A phenylalanine near the N-terminus of the target, a NifU-like iron-sulfur cluster biosynthesis protein from Desulfomonile tiedjei, stood out among acidic neighbours on a largely helical binding site.

Target sequence: MDRDKDVFDDLEGMVVEEAKQKYSATVIDHFLNPRNTGIPESFDCYTYMSGICGDTIGIYVGFDNGRIARTGFVTNGCGPTVACSSAITCMVEGATLEEAMSITGKQLIEYLGGLPIENTHCADLAVNTLRGALAKMT

Starting binder, a 75-residue minibinder: SLRERYEKFVEKLFEKFKDDEEAQEYFDKLDAAFDFDDFDNLEEIADLLKDLVKVLAKDPKNIFIVNEFVRQFRQ

Predicted structure:
Amino acid sequence: MDRDKDVFDDLEGMVVEEAKQKYSATVIDHFLNPRNTGIPESFDCYTYMSGICGDTIGIYVGFDNGRIARTGFVTNGCGPTVACSSAITCMVEGATLEEAMSITGKQLIEYLGGLPIENTHCADLAVNTLRGALAKMT
Amino acid sequence: SLRERYEKFVEKLFEKFKDDEEAQEYFDKLDAAFDFDDFDNLEEIADLLKDLVKVLAKDPKNIFIVNEFVRQFRQ
Repeated sequence: MDRDKDVFDDLEGMVVEEAKQKYSATVIDHFLNPRNTGIPESFDCYTYMSGICGDTIGIYVGFDNGRIARTGFVTNGCGPTVACSSAITCMVEGATLEEAMSITGKQLIEYLGGLPIENTHCADLAVNTLRGALAKMT
Repeated sequence: SLRERYEKFVEKLFEKFKDDEEAQEYFDKLDAAFDFDDFDNLEEIADLLKDLVKVLAKDPKNIFIVNEFVRQFRQ
């Protein structure tokens, strides 16, 4: 079936090309195809935190046999905040509480392949929200 | 129709970006282009949409929301 020929395919390509000038392929992937969105069917802890820019992240974590088996996130933020939330939930899959608590904003930024300096607060917010949720496990 | 999809897309962008100074030239031109129902001007409208989106997407704050709107209108 031939796809309808309209401008929107061209527009998406143009937006992606502009994004590549500012963001890594990993950031763009996590923004366009976010993992672990929403609230999982079951979880053991969660919290919501807001950053100074007005972004809010909620992170939900569920454990099986002492390791993270389920995660979810909710956010009102855009691009980099979505990417950071998606990435951190991927990073903690299979981690113990101690391992997940040790994740730093720098490690998250490295996982994402870098972030512009103006977006590094999104990584800090994601890490702090994760840590805040995990702190409730004690 | 395609024309109606383009018009709705512009309305969505305008709701979000009506205060964007660099976009105003293109909103004005698009408004005028939609007023000319008597002409087959879909190619002109498509070119204006490309210019508008390019201007908006140059601002990092806009990139992701503009892409979300574009994806909403893809078939």

That residue, the target's Phe8, was surrounded by the binder's Arg5, Tyr6 and Phe9 in helix 1, Val70 and Phe73 in helix 4, and Arg74 just beyond. Binder helices 3 and 4 extended the interface toward the target's Tyr23 and Phe31. All structures and outcomes here were computed from models of the interface, not measured. Each candidate added binder substitutions to the best design so far and was compared with it.

## Candidate 1: F9D/F64L

The binder's Phe9 lay against the target's Phe8 and Leu11, while its Phe64 met the target's Tyr23, Phe31, Gly79 and Pro80. With both replaced, the candidate scored far below the start and yielded no reliable bound structure. Burying a carboxylate or losing either ring could have been responsible.

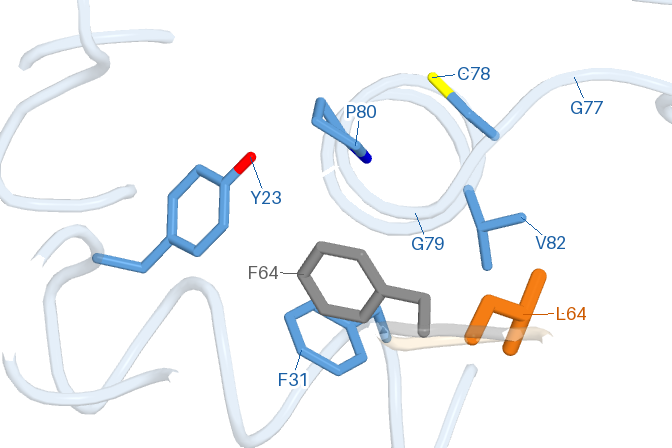
F64L near the target's Tyr23, Phe31, Gly79 and Pro80, with the old side chain gray, the new one orange and target residues blue. Dashes in these pictures mark polar contacts in a single prediction; a bond that most other predictions lack is treated as absent in the text.

## Candidate 2: F64I/V66T

Isoleucine replaced the Phe64 ring, and threonine replaced Val66, a helix 4 residue that only grazed the target's Val15. Predicted affinity fell. Ile64 kept the target's Phe31 and Gly79 but traded Tyr23 and Pro80 for Cys78 and Val82, while Thr66 remained peripheral. A poorer fit at 64 was plausible, though either substitution could have contributed.

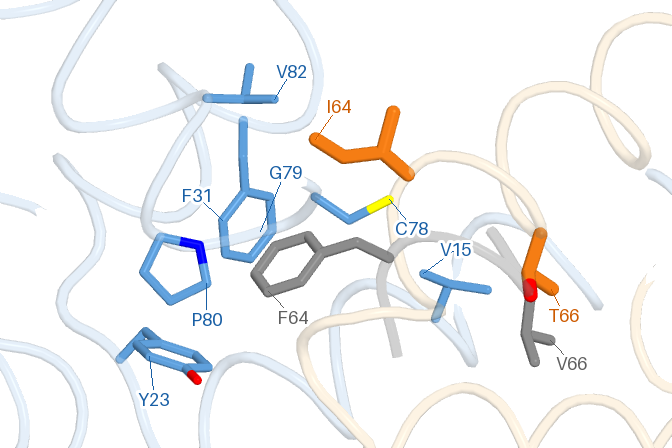
F64I/V66T with the target's Val15, Tyr23, Phe31, Cys78 and Val82.

## Candidate 3: L2W

Leu2, at the beginning of binder helix 1, brushed the target's Lys5 and Asp6. Tryptophan there left the score essentially unchanged. It made no lasting target contact, suggesting that this charged edge offered a large ring little to bind.

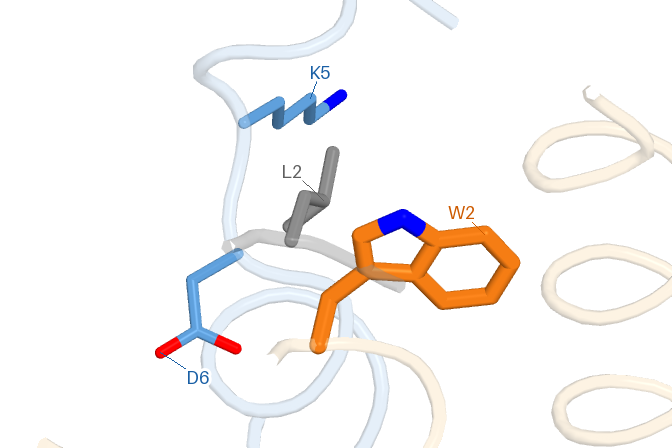
L2W beside the target's Lys5 and Asp6.

## Candidate 4: F64K

Lysine alone replaced Phe64 in the patch around the target's Tyr23, Phe31 and Pro80. This candidate scored below the start. Lys64 touched only the target's Val82, although the binder's Ile63 and Asn67 picked up the target's Phe31 and Leu32, respectively. A flexible, charged chain probably suited this nonpolar patch poorly.

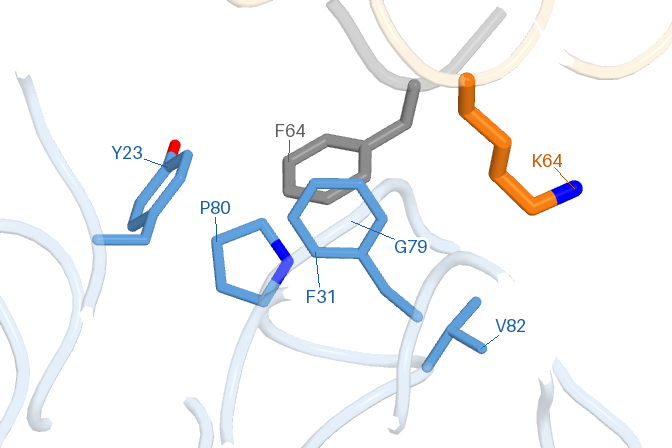
F64K with the target's Tyr23, Phe31, Pro80 and Val82.

## Candidate 5: K54D/N67Q

Lys54 in binder helix 3 rested on the target's Met14, and Asn67 in helix 4 on the target's Val15. Predicted affinity held about level. Gln67 hydrogen-bonded to the target's Glu12 and reached Phe31 and Leu32, but the binder's Arg71 lost its Glu12 salt bridge. Asp54 kept Met14 while sitting near the target's like-charged Glu18, so gains and losses may have cancelled.

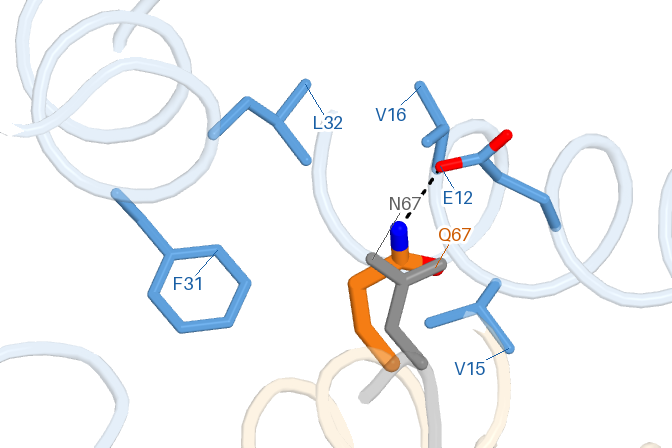
N67Q with the target's Glu12, Val15, Phe31 and Leu32.

## Candidate 6: V66E/V70M

The binder's Val66 skimmed the target's Val15, whereas Val70 nestled against the target's Phe8, Leu11 and Glu12. The pair scored far below the start, and the complex could not be modelled with confidence. An added charge near nonpolar surface or crowding at 70 might have explained it.

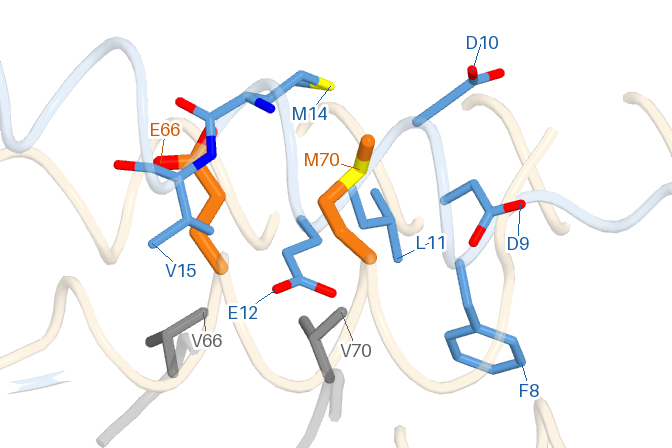
V66E/V70M laid onto the earlier design's pose, near the target's Phe8, Leu11, Glu12 and Val15.

## Candidate 7: F9K

This time the binder's Phe9, which touched the target's Phe8 and Leu11, was changed alone. Predicted affinity dropped sharply, and no dependable pose emerged. Both charges tried here had now accompanied a large loss, suggesting that the position needed hydrophobic packing despite the acidic residues nearby.

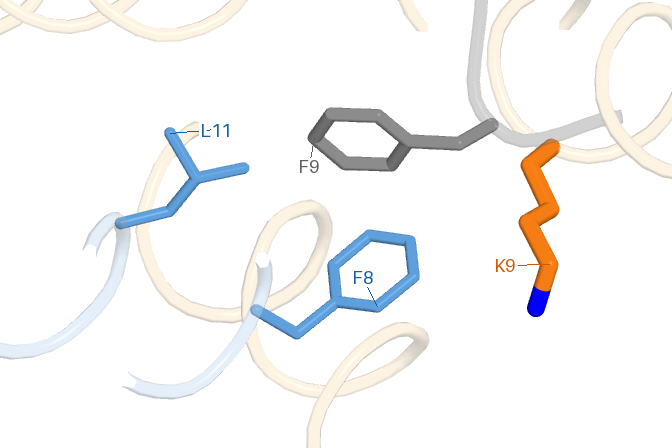
F9K laid onto the earlier design's pose, beside the target's Phe8 and Leu11.

## Candidate 8: V66L/V70Y

Larger side chains replaced Val66, at the margin of the target's Val15, and Val70, against its Phe8, Leu11 and Glu12. The result scored below the start. Leu66 stayed marginal, while Tyr70 lost Phe8. The binder's Lys50, Asn67 and Arg74 also lost the target's Leu11, Val15 and Phe8, respectively. The extra bulk may have pushed the helices apart.

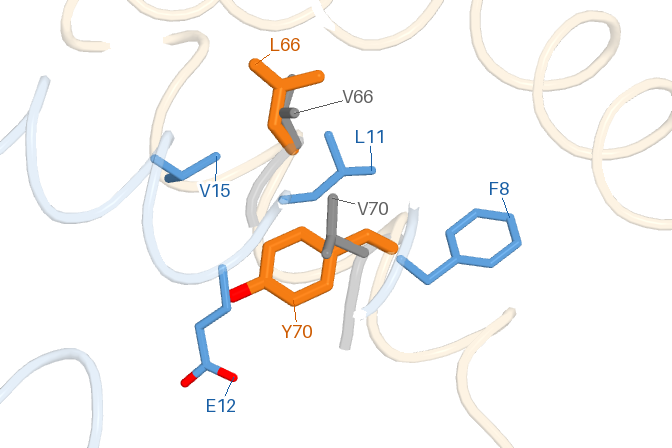
V66L/V70Y with the target's Phe8, Leu11, Glu12 and Val15.

## Candidate 9: K54R/N67L

The binder's Lys54, on the target's Met14, became arginine, and Asn67, on the target's Val15, became leucine. Predicted affinity rose, and this became the best design so far. Arg54 retained Met14, while Leu67 spread across the target's Glu12, Val15, Val16, Phe31 and Leu32. Filling that mostly nonpolar hollow was a likely benefit, though the two substitutions were not separated.

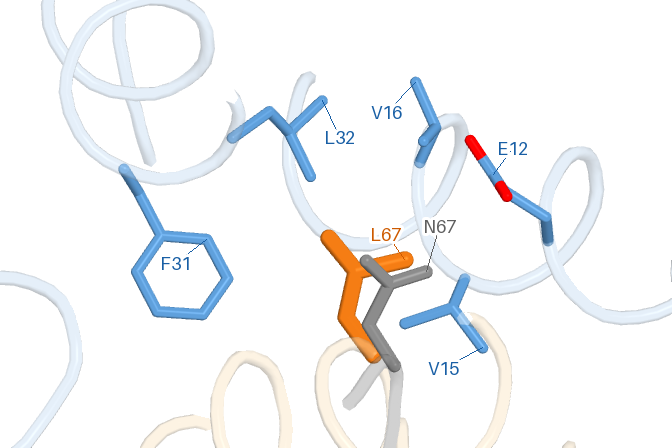
N67L among the target's Glu12, Val15, Val16, Phe31 and Leu32.

## Candidate 10: K50F/R74K

Lys50 in binder helix 3 lay along the target's Val7, Leu11 and Met14 and formed a salt bridge with Asp10. The binder's Arg74 touched the target's Phe8 and paired with Asp9 and Glu12. Changing both made little difference to the score. Lys74 preserved those interactions, and Phe50 kept the packing without the salt bridge. The binder's Val53 gained Met14, perhaps compensating.

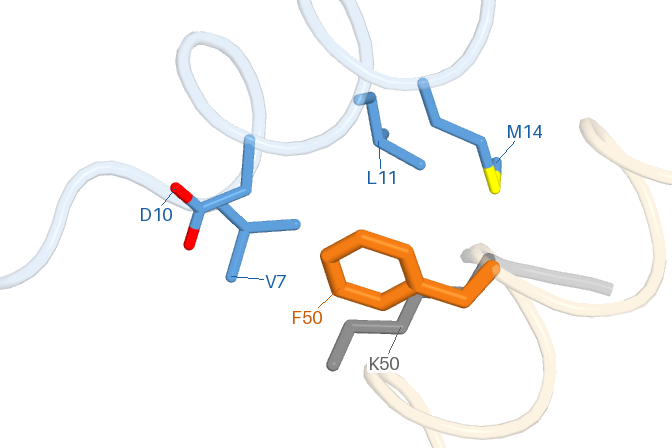
K50F with the target's Val7, Asp10, Leu11 and Met14.

## Candidate 11: F64M

Methionine took the place of the binder's Phe64 against the target's Tyr23, Phe31, Gly79 and Pro80. It scored below the best design so far. Met64 reached the same residues, and the binder's Tyr6 gained a hydrogen bond to the target's Lys5 backbone, so the contacts did not explain the loss. A rigid ring may simply have fitted more closely.

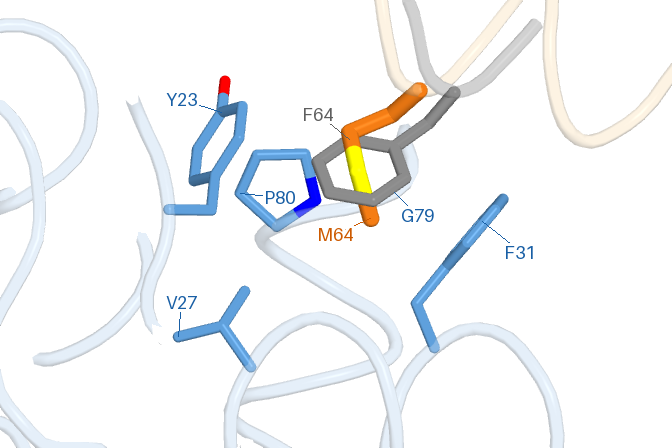
F64M with the target's Tyr23, Phe31, Gly79 and Pro80.

## Candidate 12: A57V/F64Y

Ala57 in binder helix 3 touched the target's Val15 and Glu18, and Phe64 occupied the target's Tyr23 and Phe31 patch. With valine and tyrosine there, predicted affinity declined. Both kept their partners, but the binder's Leu67 lost the target's Val16. The added hydroxyl may have fitted badly, although Val57 could not be excluded as the cause.

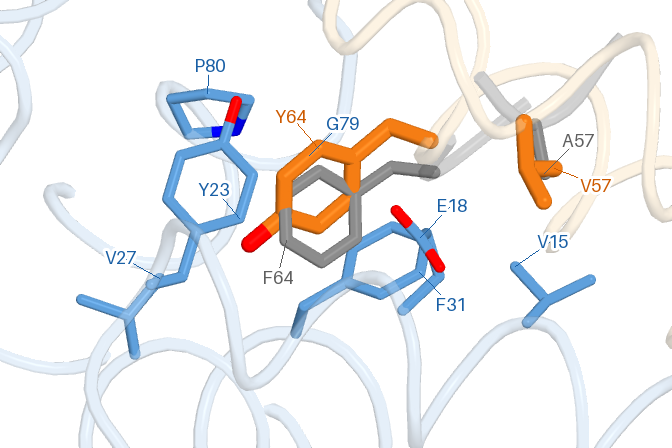
A57V/F64Y with the target's Val15, Glu18, Tyr23 and Phe31.

## Candidate 13: I63Y

Ile63 in binder helix 4 contacted just the target's Ala19. The tyrosine variant scored above the best design so far and replaced it. Tyr63 covered the target's Val15, Glu18, Ala19 and Tyr23 and hydrogen-bonded to the Glu18 backbone. This broader footprint apparently outweighed the binder's Leu67 slipping off the target's Leu32 and its Arg71 packing less against Glu12.

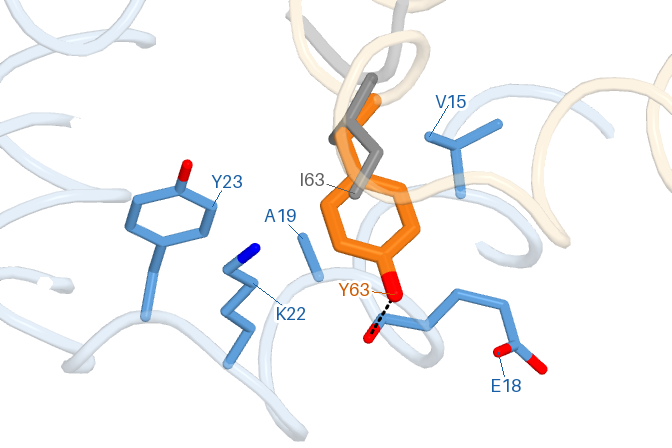
I63Y with the target's Val15, Glu18, Ala19 and Tyr23.

## Candidate 14: A57M/L67N

The binder's Ala57 now touched only the target's Glu18, and Leu67 met the target's Glu12, Val15, Val16 and Phe31. Introducing methionine and restoring asparagine lowered predicted affinity steeply. Asn67 kept only Val15 and Phe31, while Met57 gained Val15 and the binder's Tyr63 lost it. Underfilling the hollow with a polar group was a likely cost, but Met57 may have shared the blame.

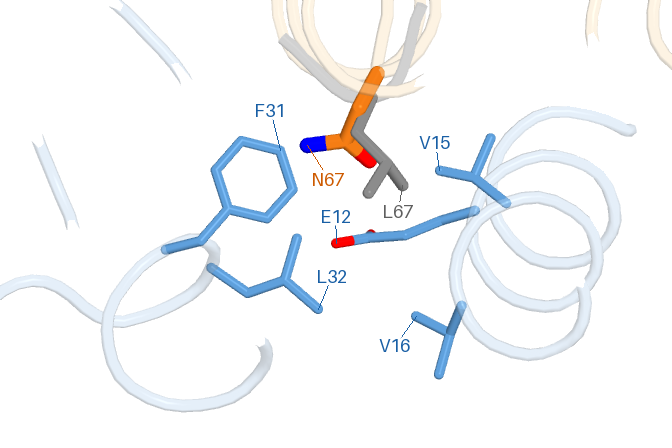
L67N with the target's Glu12, Val15, Val16 and Phe31.

## Candidate 15: V66Y

The binder's Val66, hardly in contact with the target's Val15, became tyrosine. The candidate scored far below the best design so far. Tyr66 did press against Val15, but the binder's Leu67 lost the target's Val16. That small shift hardly explained so large a drop; the ring may have disturbed the binder's own helix packing.

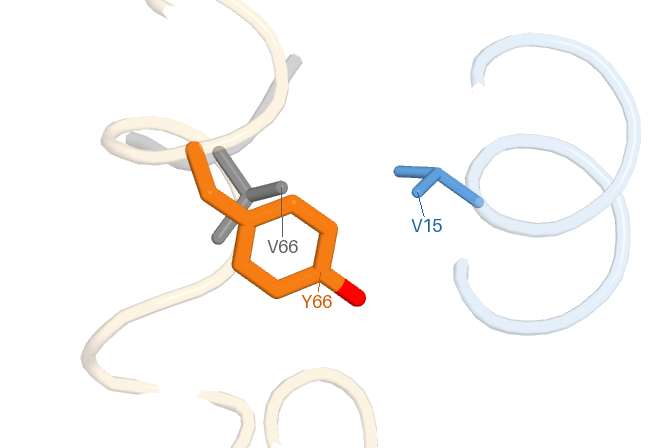
V66Y beside the target's Val15.

## Candidate 16: L67F

Phenylalanine replaced the binder's Leu67 among the target's Glu12, Val15, Val16 and Phe31. Predicted affinity fell a long way. Phe67 kept these partners and added the target's Leu32, but the binder's Arg71 lost Leu32 and its Tyr63 lost Val15. The ring was probably too large for the hollow and displaced its neighbours.

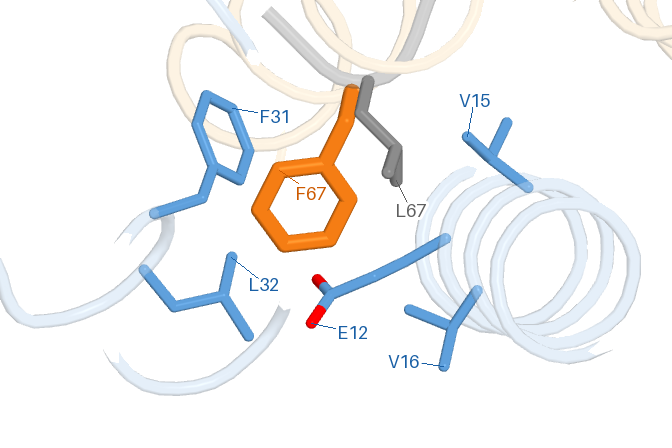
L67F among the target's Glu12, Val15, Val16, Phe31 and Leu32.

## Candidate 17: A57I

The binder's Ala57, next to the target's Glu18, became isoleucine. Predicted affinity increased, and the substitution was carried forward. Ile57 added the target's Val15, which the binder's Tyr63 gave up, and Leu67 regained the target's Leu32. Isoleucine probably filled a gap beside Val15. Valine and methionine had also reached that residue, but only in double substitutions that obscured their effects.

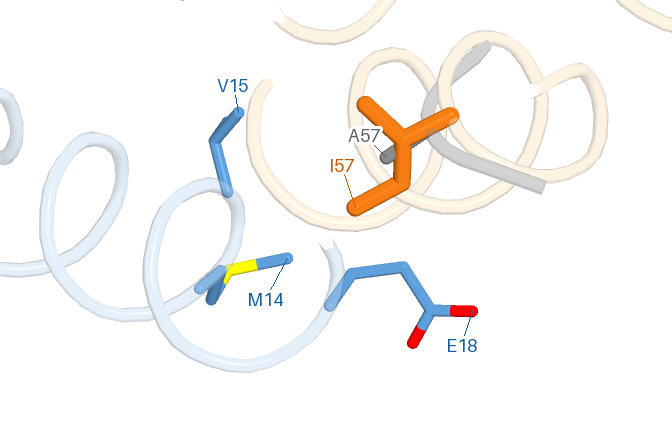
A57I with the target's Met14, Val15 and Glu18.

## Candidate 18: K50F

The binder's Lys50, which packed along the target's Val7, Leu11 and Met14 and paired with Asp10, was now changed alone. The score stayed about the same, and lysine was retained. Phe50 kept the packing and the binder's Val53 gained Met14, but the salt bridge disappeared, as did the binder's Tyr6 hydrogen bond to the Val7 backbone. Added nonpolar contact seemingly balanced the polar losses.

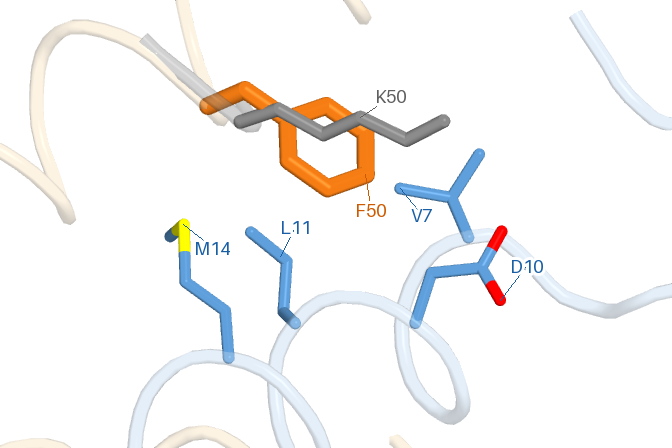
K50F with the target's Val7, Asp10, Leu11 and Met14.

## What the predictions favored

The best design overall was candidate 17, carrying K54R/A57I/I63Y/N67L. It scored far above the start and had a confidently modelled interface.

Final sequence: SLRERYEKFVEKLFEKFKDDEEAQEYFDKLDAAFDFDDFDNLEEIADLLKDLVRVLIKDPKNYFIVLEFVRQFRQ

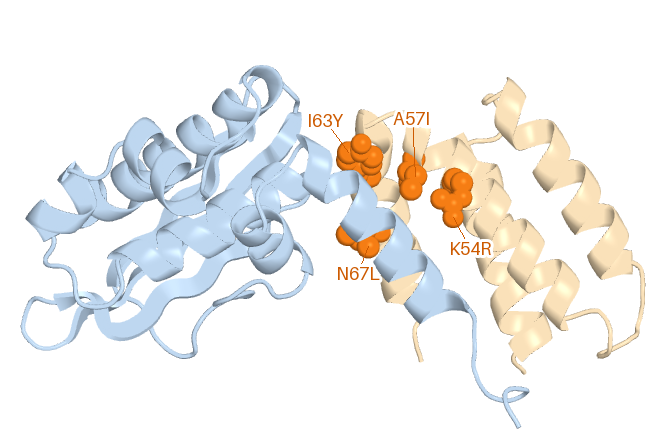
The final complex, with the target pale blue, the binder pale orange and side chains differing from the start as orange spheres.

The predictions favored well-fitted nonpolar side chains along the target's helical face. The binder's Phe9 and compact Val70 covered the target's Phe8 and Leu11, and Phe64 sat against the target's Tyr23, Phe31 and Pro80. Every candidate altering one of these scored lower, though position 70 was never changed alone. Further gains came with binder Leu67 in the hollow by the target's Val16 and Leu32, Ile57 beside its Val15, and Tyr63 across its Ala19 and Tyr23.

The binder's Arg5, Lys50, Arg71 and Arg74 paired with the target's acidic Asp6, Asp9, Asp10 and Glu12. Positions 2, 50 and 74 tolerated the replacements tried, and the separate value of Arg54 remained unknown. The predictions argued against charge at binder positions 9 and 64, large rings at 66 and 67 and, less certainly, extra bulk at 70.